# Side-chain requirements of a minibinder against a RidA family protein

A protein surface that mixes small apolar side chains with charged ones poses a problem of balance: a binder must cover the hydrocarbon closely without stripping water from charges it cannot compensate. The site examined here, on a RidA family protein from Chloroflexota, was such a surface, largely helical and bordered by glutamates. All structures and outcomes were computed rather than measured, so every effect on binding should be read as a prediction.

Target sequence: MMADKGRSIHVDGVQHGAPIPFGARVGNMIFSSGIMGADPVTGKVPEDLESQCVFAFANMKTMLENAGATTKNVGSVKVYMKDRSQREAVNAPWLEMFPDEDDRPARHAIEYDAFPPGILVQLEVVAVLD

Starting sequence of the 85-residue minibinder: SADDDDPSEEANIRRKEKIVVIAEQARELLKEGEALGGRATPLERFIYRSLMRIFVFWLRRILKRLPENALAQAWIARLEAALAQ

The binder met the target through its second helix. Each mutant was made from, and compared with, the best design available at that point, termed the parent sequence.

## Tryptophan in place of Ser50

Binder Ser50, replaced here by tryptophan, lay against target Val54 and Pro93. The mutant was predicted to bind far less strongly than the parent sequence. It could not be placed reliably on the target, probably because an indole ring did not fit the space occupied by serine.

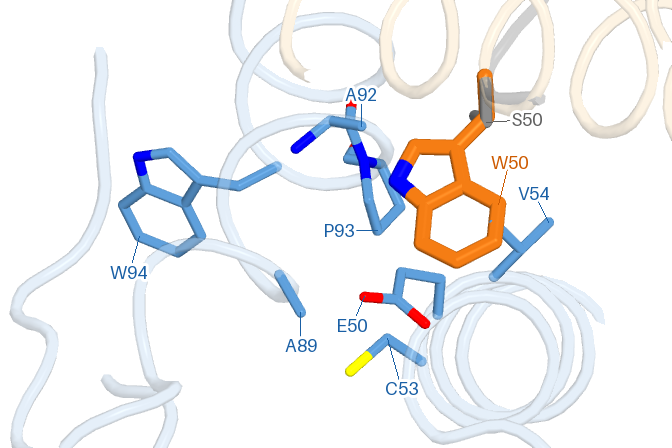
Tryptophan (orange) in place of binder Ser50 (gray), overlaid on the parent pose, with target residues including Val54, Ala92 and Pro93 in blue. Here and below, any dashes link polar atoms that lie close in one sampled model; the text goes by what most predictions agree on, which may be fewer bonds.

## Glutamate in place of Leu43

Glutamate replaced binder Leu43, which touched target Ala58 and Lys61. Predicted binding was worse than that of the parent sequence. No dependable complex emerged; the cost of desolvating a carboxylate beside the alanine may have outweighed any attraction to the lysine.

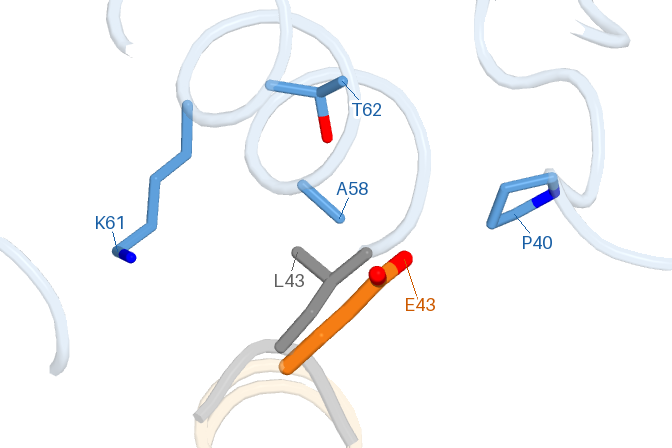
Glutamate in place of binder Leu43, with target Pro40, Ala58, Lys61 and Thr62.

## Valine in place of Ile47 and alanine in place of Arg53

Two binder side chains were shortened together. Ile47 had contacted target Val54, Phe55 and Ala58, while Arg53 had rested on target Ala92 and formed a salt bridge with Glu96. The computed result was a large impairment, with no well-defined binding mode. Lost packing and lost charge pairing could both have contributed.

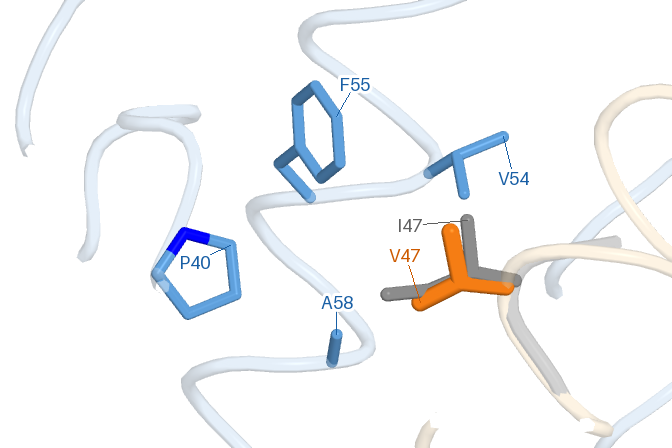
Valine in place of binder Ile47, with target Pro40, Val54, Phe55 and Ala58.

## Aspartate in place of Leu43 and phenylalanine in place of Arg53

This mutant put a charge at binder Leu43, beside target Ala58 and Lys61, and an aromatic ring at Arg53, the partner of target Glu96. Introduced together, the mutations were a severe setback for predicted binding. The binder's position became uncertain, perhaps because an apolar contact and a salt bridge were disturbed at once.

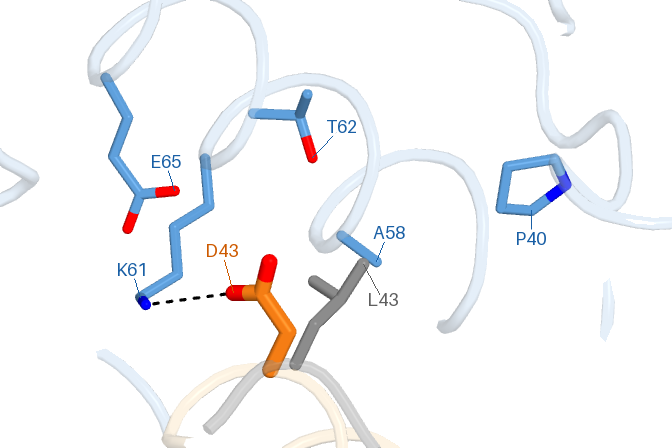
Aspartate in place of binder Leu43, with target Ala58, Lys61, Thr62 and Glu65.

## Isoleucine in place of Phe46

Isoleucine replaced binder Phe46, whose ring sat among target Phe57, Ala58, Pro93, Glu96 and Met97. This mutant was expected to bind much more weakly. No reliable pose was found, suggesting that a shorter, branched side chain could not fill the space taken by the flat ring.

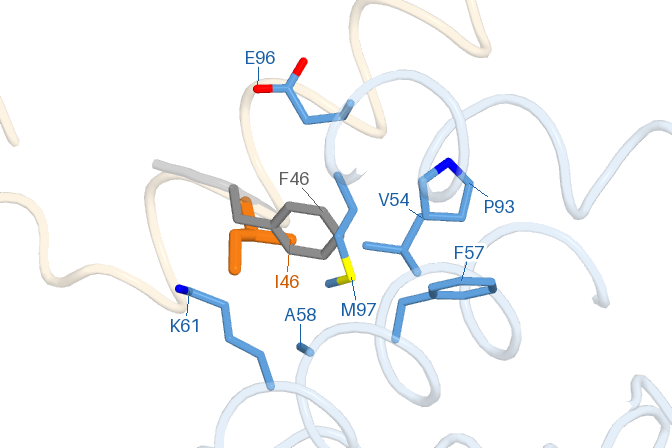
Isoleucine in place of binder Phe46, overlaid on the parent pose, with target Phe57, Ala58, Pro93 and Met97.

## Isoleucine in place of Leu43

Binder Leu43, in contact with target Ala58 and Lys61, was exchanged for its isomer. Modelled binding was on par with that of the parent sequence, which was retained. Ile43 touched only the lysine, so a similar apolar volume apparently sufficed without an exact match of shape.

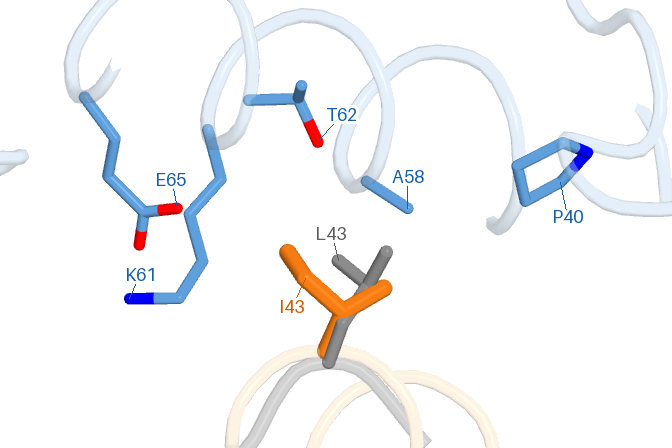
Isoleucine in place of binder Leu43, with target Ala58, Lys61 and Thr62.

## Glutamine in place of Leu43 and tryptophan in place of Phe46

An amide replaced binder Leu43 beside target Ala58 and Lys61, and a larger ring replaced binder Phe46 in the pocket around target Phe57 and Met97. The prediction was a large impairment, and the complex was poorly defined. Added polarity, crowding of the pocket or both could have been responsible.

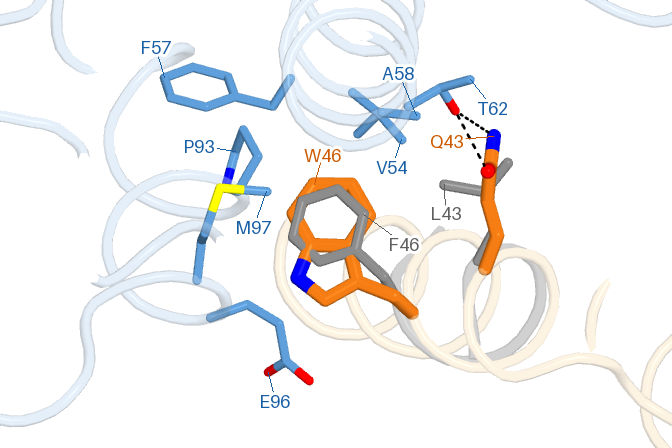
Glutamine in place of binder Leu43 and tryptophan in place of Phe46, with target Phe57, Ala58, Pro93 and Met97.

## Tryptophan in place of Phe57

The binder's Phe57, which lay on target Asn91 and Ala92, was enlarged to tryptophan. In this binder, the mutation was a major setback for computed binding. The mutant had no trustworthy placement, possibly because the wider ring could not lie as closely against the target helix.

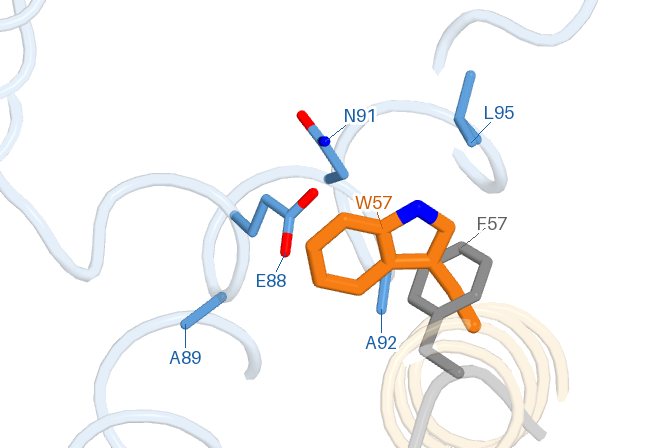
Tryptophan in place of binder Phe57, overlaid on the parent pose, with target Glu88, Asn91, Ala92 and Leu95.

## Valine in place of Ile54

Valine removed one carbon from binder Ile54, which touched target Glu50 and Ala92. The mutant was predicted to bind more strongly and became the parent sequence. Valine kept both contacts. Elsewhere, binder Leu51 took over from Ile47 in touching target Val54, and binder Arg53 reached target Leu95, suggesting that the smaller side chain let the helix settle differently.

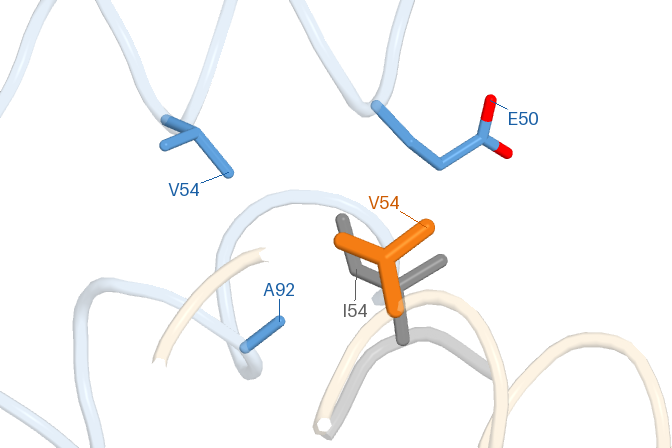
Valine in place of binder Ile54, with target Glu50, Val54 and Ala92.

## Tyrosine in place of Leu43 and methionine in place of Phe46

Binder Leu43, beside target Ala58 and Lys61, became aromatic, while Phe46 gave up its ring in the pocket lined by target Phe57, Pro93 and Met97. Predicted binding was far worse than that of the parent sequence. With no dependable pose, the effect of tyrosine's bulk could not be separated from that of methionine's flexibility.

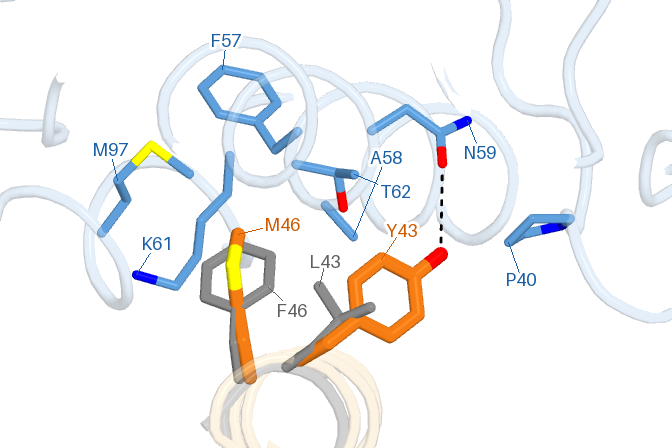
Tyrosine in place of binder Leu43 and methionine in place of Phe46, with target Phe57, Ala58, Lys61 and Met97.

## Alanine in place of Arg53 and leucine in place of Val54

Binder Arg53 had touched target Ala92 and Leu95 and paired with Glu96, and binder Val54 had met target Glu50 and Ala92. Replacing both gave a large computed impairment and no settled binding mode. Alanine could not maintain the salt bridge, and leucine restored bulk where trimming had helped, but neither explanation was tested alone.

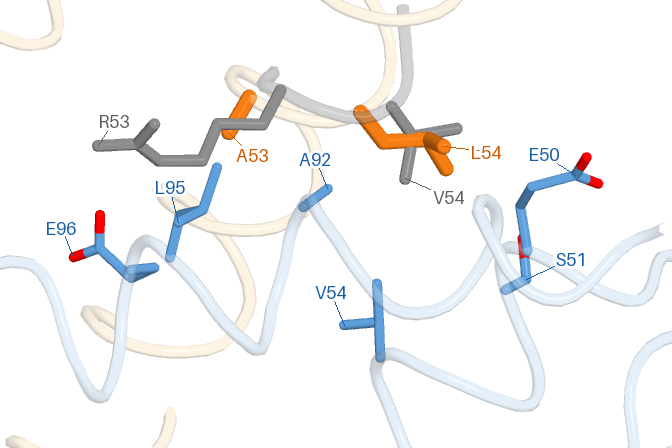
Alanine in place of binder Arg53 and leucine in place of binder Val54, with target Glu50, Ala92, Leu95 and Glu96.

## Phenylalanine in place of Leu51

Phenylalanine replaced binder Leu51, whose only partner was target Val54. Introduced into this parent sequence, it was a severe setback for predicted binding. The ring reached target Ser51, Val54 and Phe55, but binder Phe57 lost target Asn91 and Ala92, and binder Arg53 lost target Leu95. The local gain may have levered the opposite edge of the interface away.

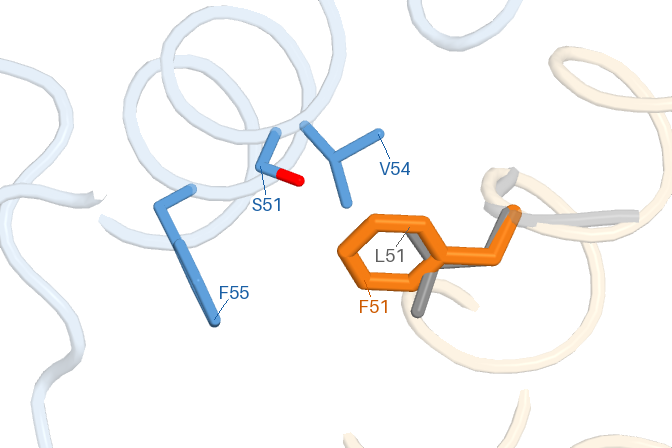
Phenylalanine in place of binder Leu51, with target Ser51, Val54 and Phe55.

## Lysine in place of Trp58

Lysine replaced binder Trp58, which in the parent sequence lay against target Glu50 and hydrogen-bonded to it. The mutant was expected to bind far more strongly and was carried forward. Lys58 still touched the glutamate, without the hydrogen bond. Binder Ile47 gained target Pro40, and the contact with target Leu95 passed from binder Arg53 to binder Phe57. A flexible cation plausibly suited this acidic edge better than a bulky indole, although no salt bridge was seen.

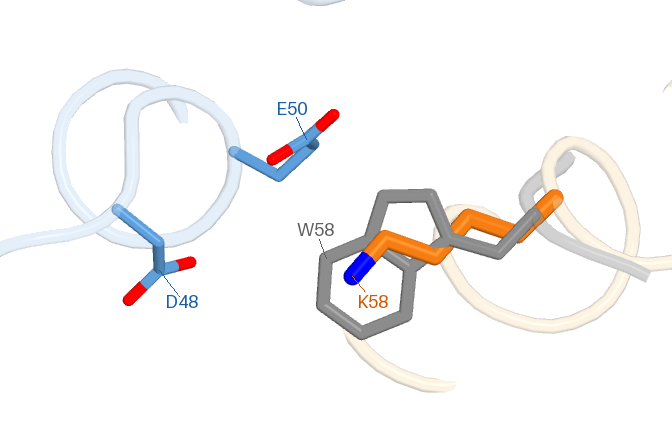
Lysine in place of binder Trp58, with target Asp48 and Glu50.

## Histidine in place of Phe46

Histidine replaced binder Phe46 among target Phe57, Ala58, Pro93, Glu96 and Met97. Modelled binding was far worse than that of the parent sequence, and the binder could not be positioned with confidence. The smaller, polar ring was probably a poor match for this mostly apolar pocket.

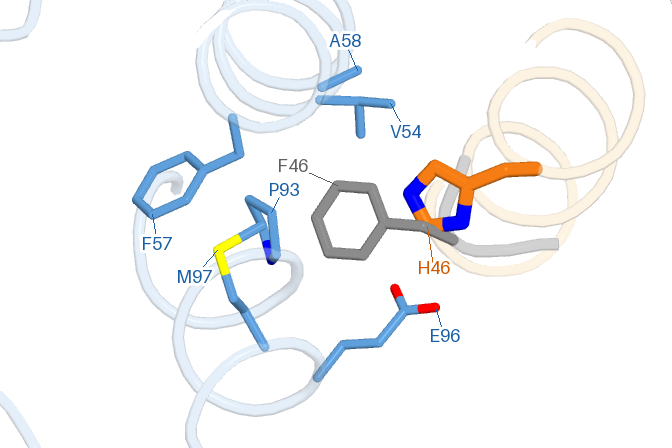
Histidine in place of binder Phe46, with target Phe57, Ala58, Pro93, Glu96 and Met97.

## Leucine in place of Ile47

Binder Ile47 by now touched target Pro40, Phe55 and Ala58, with a less consistent contact to target Val54. Exchanging it for leucine gave a predicted impairment. Leu47 kept only Phe55 and Ala58 of these partners, and binder Leu43 lost target Lys61. Since the isomers share a volume, the position of the branch probably mattered.

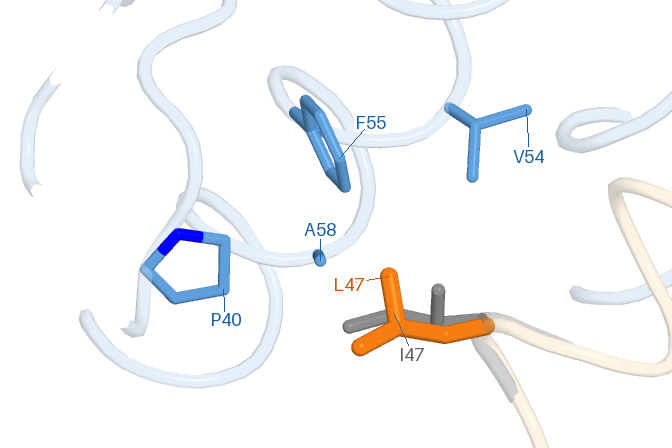
Leucine in place of binder Ile47, with target Pro40, Val54, Phe55 and Ala58.

## Alanine in place of Val54 and leucine in place of Lys58

Binder Val54 and Lys58 both touched target Glu50, and the valine also met target Ala92. Introduced together, their replacements were a large setback for computed binding and left no reliable complex. Alanine may have been too small, and leucine removed a positive charge from an acidic neighbourhood.

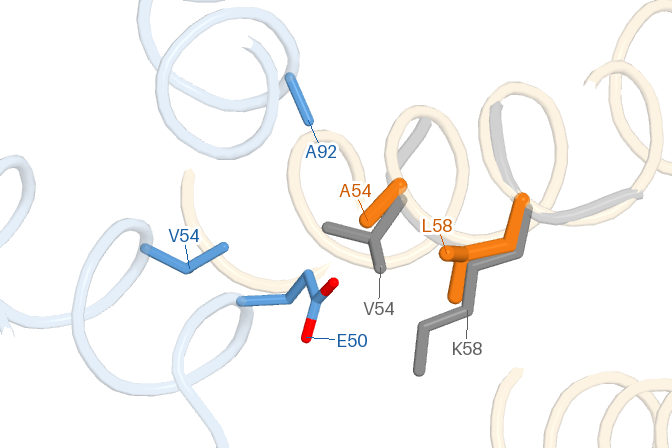
Alanine in place of binder Val54 and leucine in place of Lys58, overlaid on the parent pose, with target Glu50, Val54 and Ala92.

## Tyrosine in place of Gly33 and phenylalanine in place of Leu51

Aromatic residues replaced binder Gly33, which lay in the first helix without a persistent target contact, and binder Leu51, which touched target Val54. The mutant was predicted to bind more strongly and became the parent sequence. Tyr33 likewise made no lasting contact. Phe51 covered target Ser51, Val54 and Phe55, while binder Ile47 lost target Pro40 and Phe55.

This time binder Phe57 stayed on target Asn91 and Ala92. The mutant differed from the earlier Phe51 mutant by both Tyr33 and Lys58, so the reversal could not be assigned to either, and the contacts did not reveal its cause.

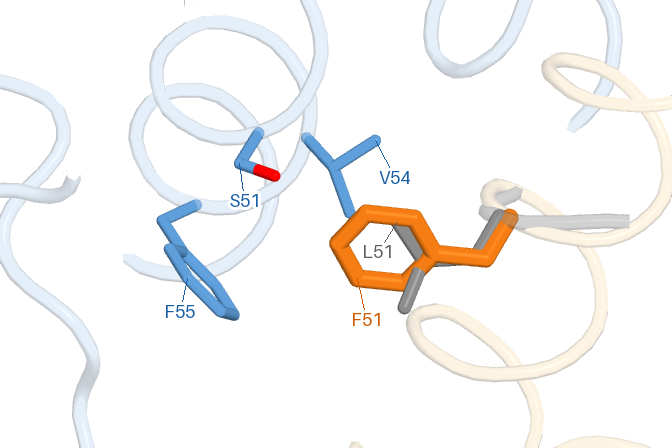
Phenylalanine in place of binder Leu51, beside target Ser51, Val54 and Phe55.

## Histidine in place of Arg49

Histidine replaced binder Arg49, which formed a salt bridge with target Glu96. Predicted binding was on par with that of the parent sequence, and arginine was kept. His49 lay against the same glutamate and hydrogen-bonded to it, which may have compensated for the lost ion pair.

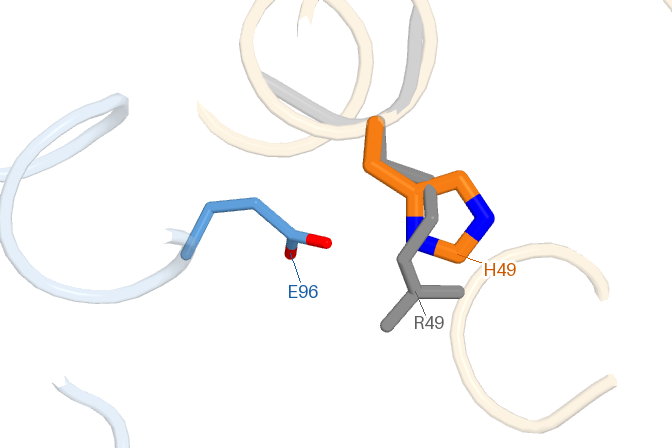
Histidine in place of binder Arg49, with target Glu96.

## The final design and the preferences of the site

The best design carried tyrosine in place of Gly33, phenylalanine in place of Leu51, valine in place of Ile54 and lysine in place of Trp58. Its interface was modelled with confidence, and its predicted binding was far better than that of the starting design.

Final sequence: SADDDDPSEEANIRRKEKIVVIAEQARELLKEYEALGGRATPLERFIYRSFMRVFVFKLRRILKRLPENALAQAWIARLEAALAQ

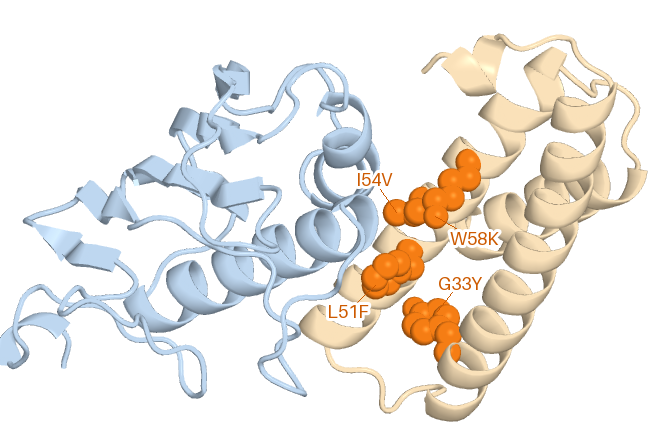
The final complex, with the target in pale blue, the binder in pale orange and the side chains that differ from the start as orange spheres.

At the centre of the interface, the predictions favored binder Phe46 in the pocket around target Phe57, Pro93 and Met97, and the small Ser50 against target Val54 and Pro93. Around these, they favored leucine or isoleucine at binder position 43, isoleucine at 47, valine at 54 and phenylalanine at 57. Phenylalanine at 51 was favored only in the company of Tyr33 and Lys58.

Along the acidic border, the predictions favored lysine over tryptophan at binder position 58, facing target Glu50, and accepted arginine or histidine at 49, facing target Glu96. Binder Arg53 also paired with that glutamate and appeared worth keeping, although it was replaced only in double mutants. The changes to avoid, by these predictions, were tryptophan at binder positions 50 and 57, an acid at 43, leucine at 47 and any of the tested replacements for Phe46.